Interface edits in a minibinder against a bacterial SAM-dependent methyltransferase

The target was a bacterial SAM-dependent methyltransferase: MRWTQLDLKVVVGAGPYNNNPGWIHTQEEELSLPDRSMWEKRFTPESISAILAEHVWEHLTFREGVEAANICYDFLKPSGYIRCAVPDGFFRDETYQAVVQVGGPGPKDHPAASHKIVHTYETISNMFKEAGFTVKLLEYFDENGAFLCEDWNGEDGVIFRSKKFDPRNQGEQIVFPSLIVDAIKPL

The starting minibinder was: MKLNAEQKIIMWGHLLFDATHGVEDEEEYKKIKRKYKKMALEEIKEEYPDEDNDDEIEEVFPG

Predicted complex (target, then binder):
């Protein structure tokens, strides 16, 4: 007897990467976070088990980010989640902050040129909570510059630019962190 | 926020790393590296014309 239930897992804004085999990898032009009609054309409400977004939400304003989260909420199953990684505004490195700042490091064709916000653990949490999610912090810096993390599982979604997986972060110091959260839809 | 030349070169190294993550074909990797090296050289020469940063750039973008 075959299983008939789909376990839909979606990566949004995947770029050239395929870090999560078995997930549906999508690009902005085919599945844009703030465009509800694109989600409606492709998915049934409450049908998605997990959504992964690695360095996507920083391209949205706070209000656009809430709307994107509201859309995702409607398409997630109860207990489904968004694994979201963004640049961390509390990481105390001058070069890092210059790259990730609103408007990016200068060149207009640099990917960070379209950054609209630099999140902290507080702002990203408030954004997802406003959309009805509960929030679990996986990796973040606090307001004192201390790094905090938990033992999260990459089988539930790999974030490459992380302390856990990025080779740049495996030495004596974290060099290129992300703020990483799971936004979990209640039962 | 104004970066110095060393900080900008480090930034370009991170951009190269991100652009080549998961690239297994050596010729594709070399193409991307040459492209990023060229962009970095052009930016560094434009912004810091009185400095010699060739060794630092070659360390990040060897070959």
């Amino acid at each position: 007897m075959r299983w008939t239930q789909l376990d839909l897992k979606v990566v949004v804004g995947a770029g050239p990467y395929n870090n999560n085999p078995g997930w549906i990898h999508t690009q902005e032009e085919e599945l844009s976070l703030p465009d509800r009609s694109m989600w409606e054309k492709r998915f049934t409400p409450e049908s998605i088990s997990a959504i992964l977004a690695e360095h996507v939400w920083e391209h949205l304003t706070f209000r656009e980010g809430v709307e994107a989260a509201n859309i995702c909420y409607d398409f997630l199953k109860p207990s489904g989640y968004i694994r979201c990684a963004v640049p961390d505004g509390f990481f105390r490195d001058e070069t890092y902050q210059a790259v990730v700042q609103v408007g990016g490091p200068g060149p207009k064709d640099h990917p960070a040129a379209s950054h609209k916000i630099v999140h902290t653990y507080e702002t990203i949490s408030n954004m997802f909570k406003e959309a009805g999610f509960t929030v679990k912090l996986l990796e973040y810096f606090d307001e004192n510059g201390a790094f905090l993390c938990e033992d999260w599982n990459g089988e539930d979604g790999v974030i490459f630019r992380s302390k856990k997986f990025d080779p740049r972060n495996q030495g004596e110091q974290i060099v290129f962190p992300s703020l990483i959260v799971d936004a979990i839809k209640p039962l | 926020m104004k970066l110095n030349a060393e900080q900008k070169i480090i930034m370009w190294g991170h951009l190269l790393f991100d652009a080549t993550h998961g690239v297994e074909d050596e010729e594709e990797y070399k193409k991307i590296k040459r492209k990023y090296k060229k962009m970095a050289l052009e930016e560094i020469k434009e912004e810091y014309p009185d400095e010699d940063n060739d060794d630092e750039i070659e360390e990040v973008f060897p070959g």

All structures and binding outcomes here were predicted, with no experiment behind them.

Incorporating Asp18→Leu, in the binder's first helix, was predicted to reduce affinity relative to the starting design, which served as the first template. The edit traded a carboxylate for a hydrophobic side chain, so the charge may have mattered, but neither design could be placed reliably on the target.

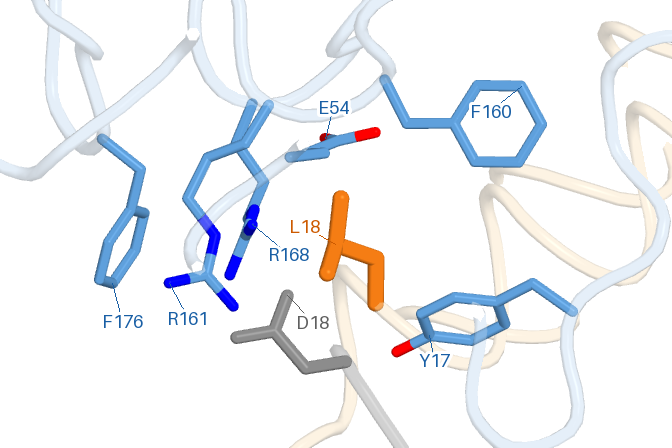
Binder edit Asp18→Leu, with the old side chain in gray, the new one in orange, and target residues including Arg161, Arg168 and Phe176 in blue. Only one of the repeated predictions is pictured each time, with dashes for its possible hydrogen bonds; only those that persist from model to model count as bonds in the text.

With Phe17→Asp in the first helix and His21→Glu in the following loop, the binder's predicted hold on the target loosened. Two rings gave way to acids at once, and without a trustworthy pose the loss could not be traced to either.

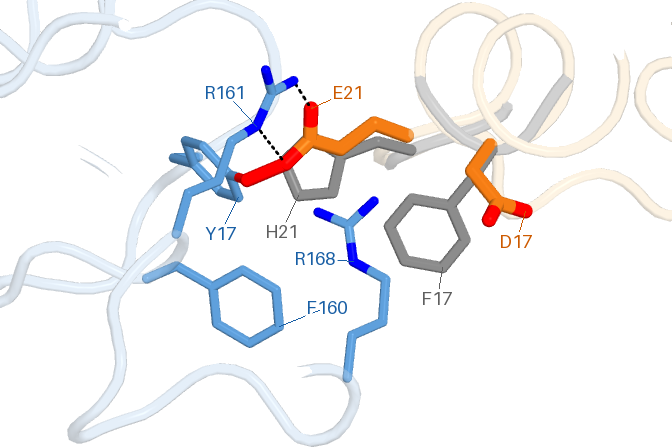
Phe17→Asp and His21→Glu with target Tyr17, Phe160, Arg161 and Arg168, the old binder superposed on the new pose.

With His14→Tyr in the first helix, the target was engaged about as well as by the template in the prediction. The larger ring left the binding mode unresolved and was not kept.

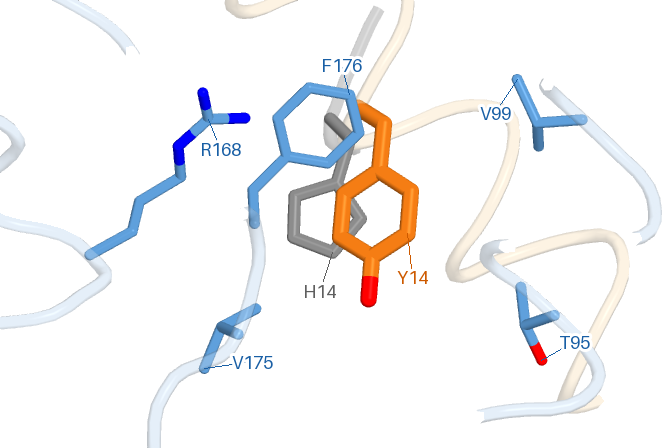
His14→Tyr with target Thr95, Val99, Arg168 and Phe176.

For the variant with Met1→Glu at the N-terminus and Leu15→Met in the first helix, predicted binding persisted essentially unchanged. An added acid and a more flexible hydrophobic side chain did not settle the docking, and the template stood.

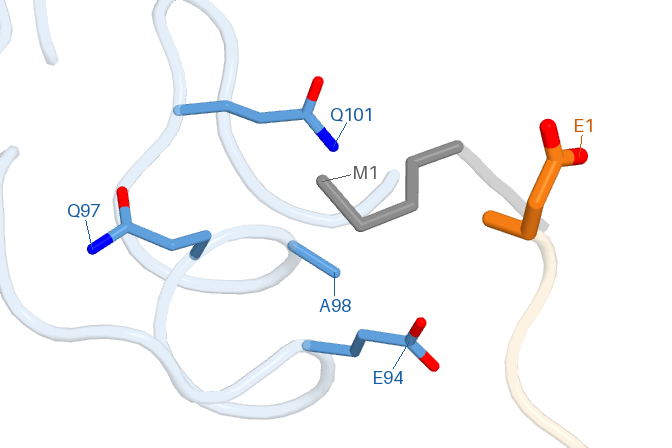
Met1→Glu with target Glu94, Gln97, Ala98 and Gln101.

Leu3→Tyr, in the N-terminal loop, made for a worse predicted binder. A bulky phenol may suit this position less than leucine does, though there were no dependable contacts to show why.

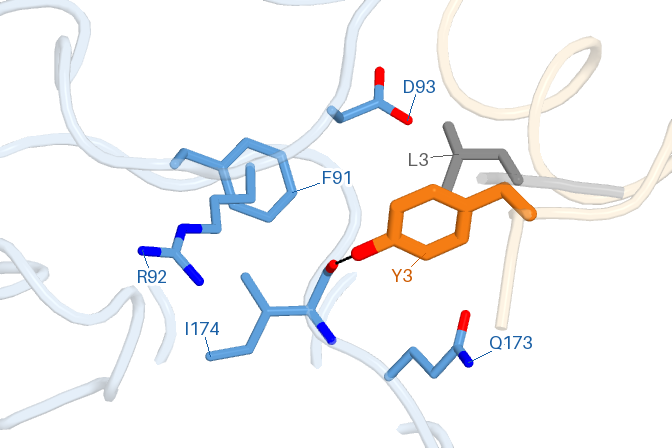
Leu3→Tyr with target Phe91, Arg92, Asp93 and Ile174, the old binder superposed on the new pose.

Incorporating Gln7→Lys was predicted to leave affinity about where it was. The extra positive charge early in the first helix brought no well-defined pose, so the glutamine stayed.

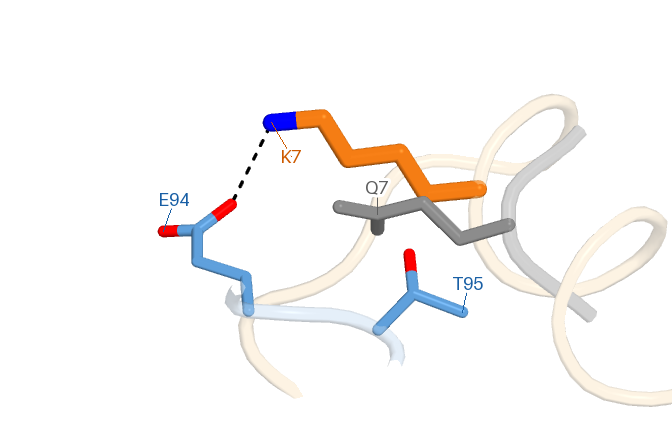
Gln7→Lys with target Glu94 and Thr95.

With Phe17→Leu and Asp18→Pro, the modelled grip on the target slackened. The placement was again uncertain, but proline removed a charge and lacks the amide hydrogen that a helix uses, and either could have hurt. The leucine's share could not be separated out.

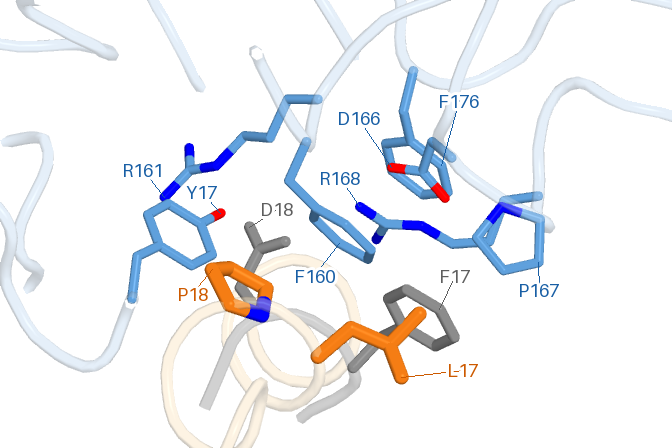
Phe17→Leu and Asp18→Pro with target Phe160, Arg161, Arg168 and Phe176.

With Asp18→Ser and, in the second helix, Glu43→Lys, the target was predicted to be engaged less well than by the template. No reliable contacts explained this, although it was another poorer variant lacking the acid at binder position 18.

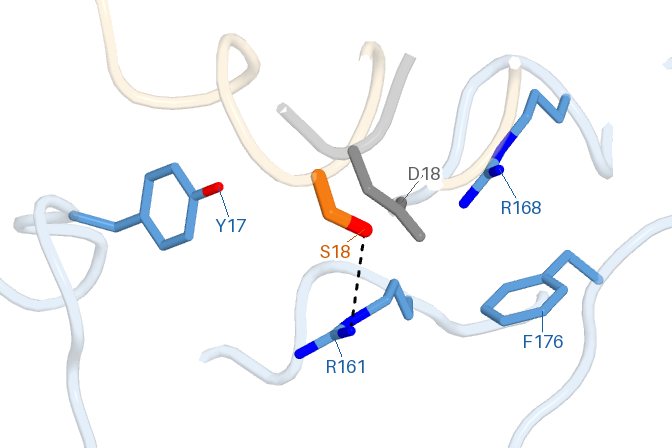
Asp18→Ser with target Tyr17, Arg161, Arg168 and Phe176.

For the Met1→Leu and Asp18→Glu variant, predicted binding improved, and the complex became clear enough to read. Binder Glu18 formed salt bridges with target Arg161 and Arg168. Binder Leu1 lay against target Gln97 and Ala98 and made a backbone hydrogen bond to target Gln101. Glutamate keeps aspartate's charge and reaches one methylene farther, which plausibly helped it meet the arginines, though neither edit was tested alone. This variant became the template.

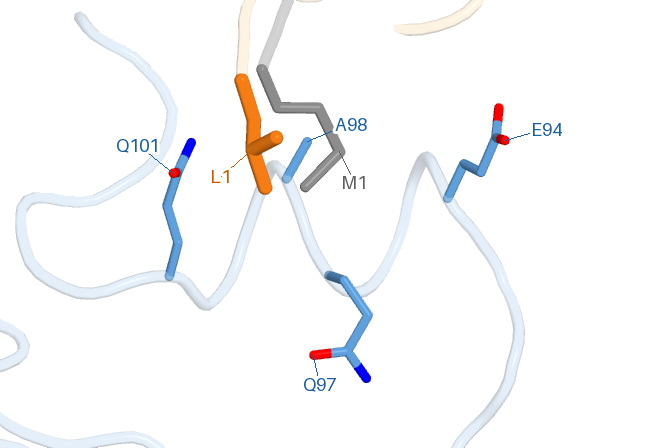
Met1→Leu with target Glu94, Gln97, Ala98 and Gln101.

His21→Glu made for a binder of much the same predicted strength. The histidine had rested against target Tyr17 and Phe160 and hydrogen-bonded to target Asn19. Glutamate kept both aromatic contacts and exchanged that bond for one to target Tyr17, plus a salt bridge with target Arg161. The pose also shifted: binder Leu3 met target Glu94 and Thr95, binder Gln7 switched its hydrogen bond from Thr95 to Glu94, and binder Leu1 lost its backbone bond. Gains and losses may have cancelled, and the histidine was retained.

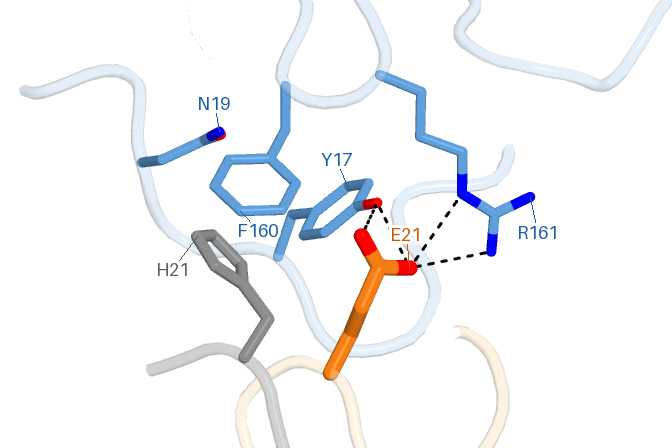
His21→Glu with target Tyr17, Asn19, Phe160 and Arg161.

With Ile10→Arg and His14→Met, both in the first helix, the target was predicted to be engaged better than by the template. The isoleucine had only grazed target Thr95, whereas arginine lay along it, hydrogen-bonded to it and formed a salt bridge with target Asp93. The histidine had hydrogen-bonded to target Arg168 and touched target Phe176. Methionine gave up that bond and nestled among target Thr95, Tyr96, Val99 and Phe176, a largely nonpolar patch that should suit a flexible hydrophobic chain.

The pose moved as well, bringing binder Leu3 and Gln7 to target Glu94 and binder Trp12 to target Pro107. Binder Gln7 left target Thr95, and binder Leu1 lost its bond to target Gln101. Either edit could have driven the gain, and both were carried forward.

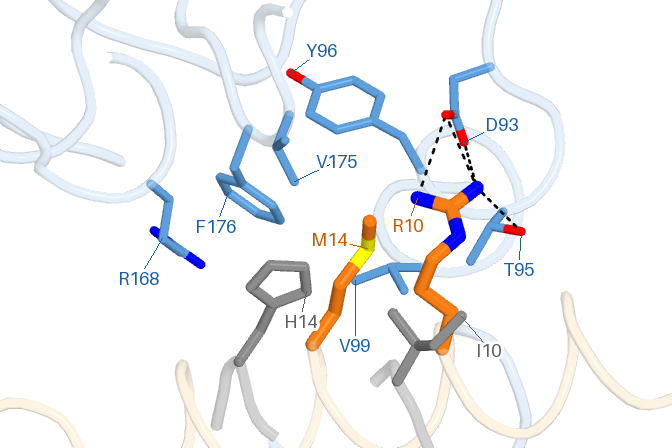
Ile10→Arg and His14→Met with target Asp93, Thr95, Tyr96, Val99 and Phe176.

Incorporating Phe17→Glu was predicted to boost affinity. The phenyl ring had leaned on target Phe160 and Arg168, and glutamate replaced that packing with a salt bridge to Arg168. Nearby, binder Glu18 traded its packing against target Arg161 and Phe176 for His110 and Pro111, while keeping its salt bridge to Arg161. Binder His21 left target Phe160 and met target Pro16.

Each of the two target arginines now had its own acidic partner, a likely reason for the gain, and the edit joined the template. The earlier aspartate at binder position 17 had fared differently, but it was shorter, came with a second edit and sat in a design with no settled pose.

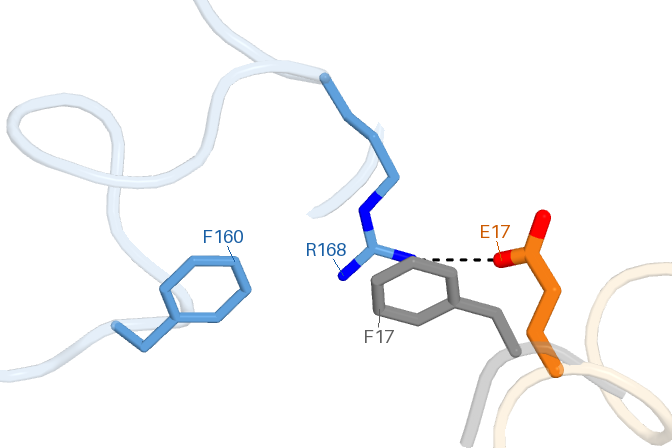
Phe17→Glu with target Phe160 and Arg168.

With Leu3→Gln, the binder's computed hold loosened sharply. Leucine had sat against target Glu94, whereas glutamine only brushed target Ala98. Binder Gln7 lost its hydrogen bond to Glu94, and binder Glu18 lost contact with target His110 and Pro111. New contacts from binder Leu15, Glu18 and His21 to target Val99, Phe176 and Phe160, respectively, did not compensate. Taken with the tyrosine result, this suggested that an aliphatic side chain helps seat this end of the binder. The leucine stayed.

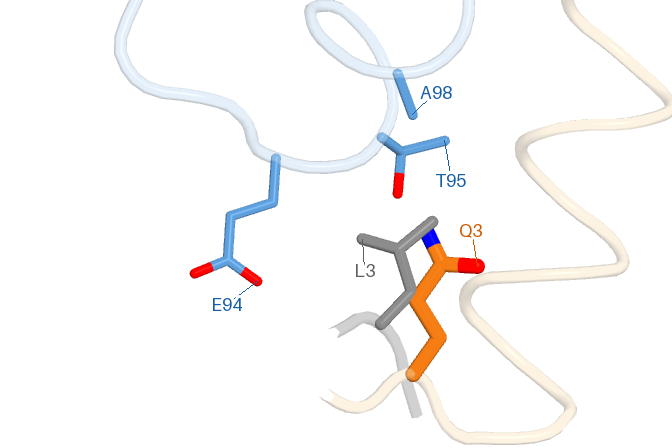
Leu3→Gln with target Glu94, Thr95 and Ala98.

For the Glu18→Asp and His21→Arg variant, predicted binding deteriorated severely. The shorter acid still paired with target Arg161 and touched target His110, but no longer reached Pro111. The new arginine kept the histidine's contact with target Tyr17 and added a hydrogen bond there, yet it lost target Pro16 and put a positive charge close to target Arg161. Repulsion and reduced reach could both have contributed, and neither edit was kept.

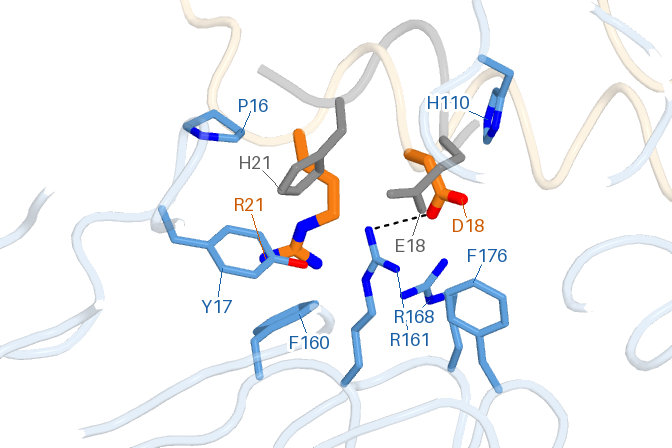
Glu18→Asp and His21→Arg with target Pro16, Tyr17, His110 and Arg161.

Lys8→Leu in the first helix and Met39→Leu in the second made for a better predicted binder, and both were adopted. Binder position 8 had no lasting contact with the target before or after. Binder Leu39 rested on target Pro107 as the methionine had, and binder Lys35 newly joined it there. These contacts explained little, though the leucines may have steadied the binder's helices.

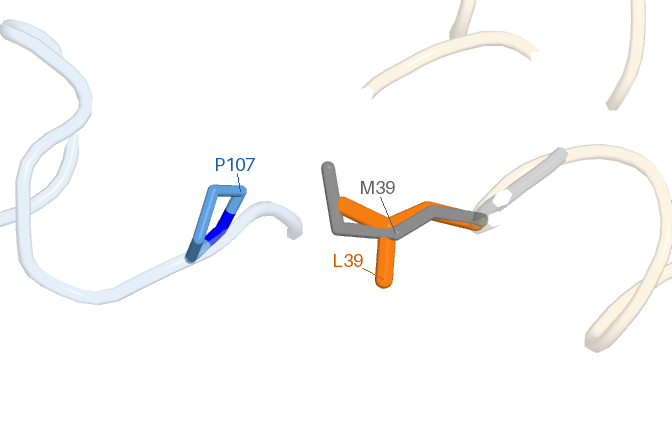
Met39→Leu with target Pro107.

That variant was the best overall, with a confidently modelled interface and far better predicted binding than the start. It carried Met1→Leu, Lys8→Leu, Ile10→Arg, His14→Met, Phe17→Glu, Asp18→Glu and Met39→Leu.

Its sequence was: LKLNAEQLIRMWGMLLEEATHGVEDEEEYKKIKRKYKKLALEEIKEEYPDEDNDDEIEEVFPG

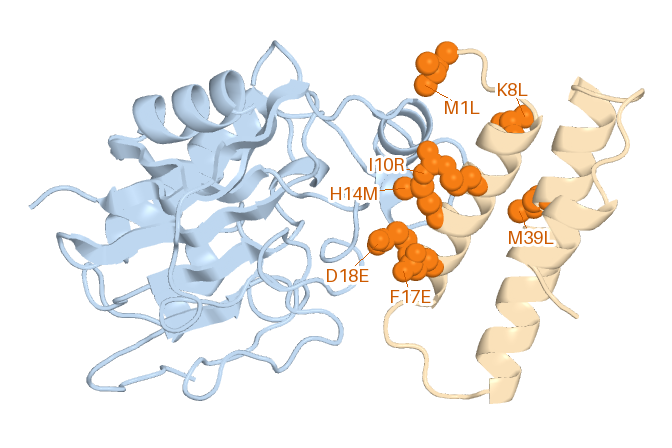
The final complex, with the target in pale blue, the binder in pale orange and side chains that differ from the start as orange spheres.

The predictions favored a first helix with a hydrophobic middle and complementary charges on either side. In the middle, binder Met11 covered target Thr95, Ala98, Val99 and Pro105, binder Met14 met target Tyr96, Val99 and Phe176, and binder Leu15 lay against target Pro105 and His110. On one side, the long acids at binder positions 17 and 18 paired with target Arg168 and Arg161, and binder His21 rested on target Pro16 and Tyr17 while hydrogen-bonding to Arg161. On the other, binder Arg10 paired with target Asp93, while binder Leu1, Leu3 and the hydrogen-bonding Gln7 gathered around target Glu94. Binder Trp12, Lys35, Tyr36 and Leu39 offered nonpolar surface to target Pro107, with the lysine also bridging to target Asp109.

The predictions disfavored glutamine or tyrosine at binder position 3 and loss of the acid at position 18. On the weaker evidence of paired edits, they also argued against shortening that acid, putting proline in its place, or bringing a positive charge at binder position 21 next to target Arg161.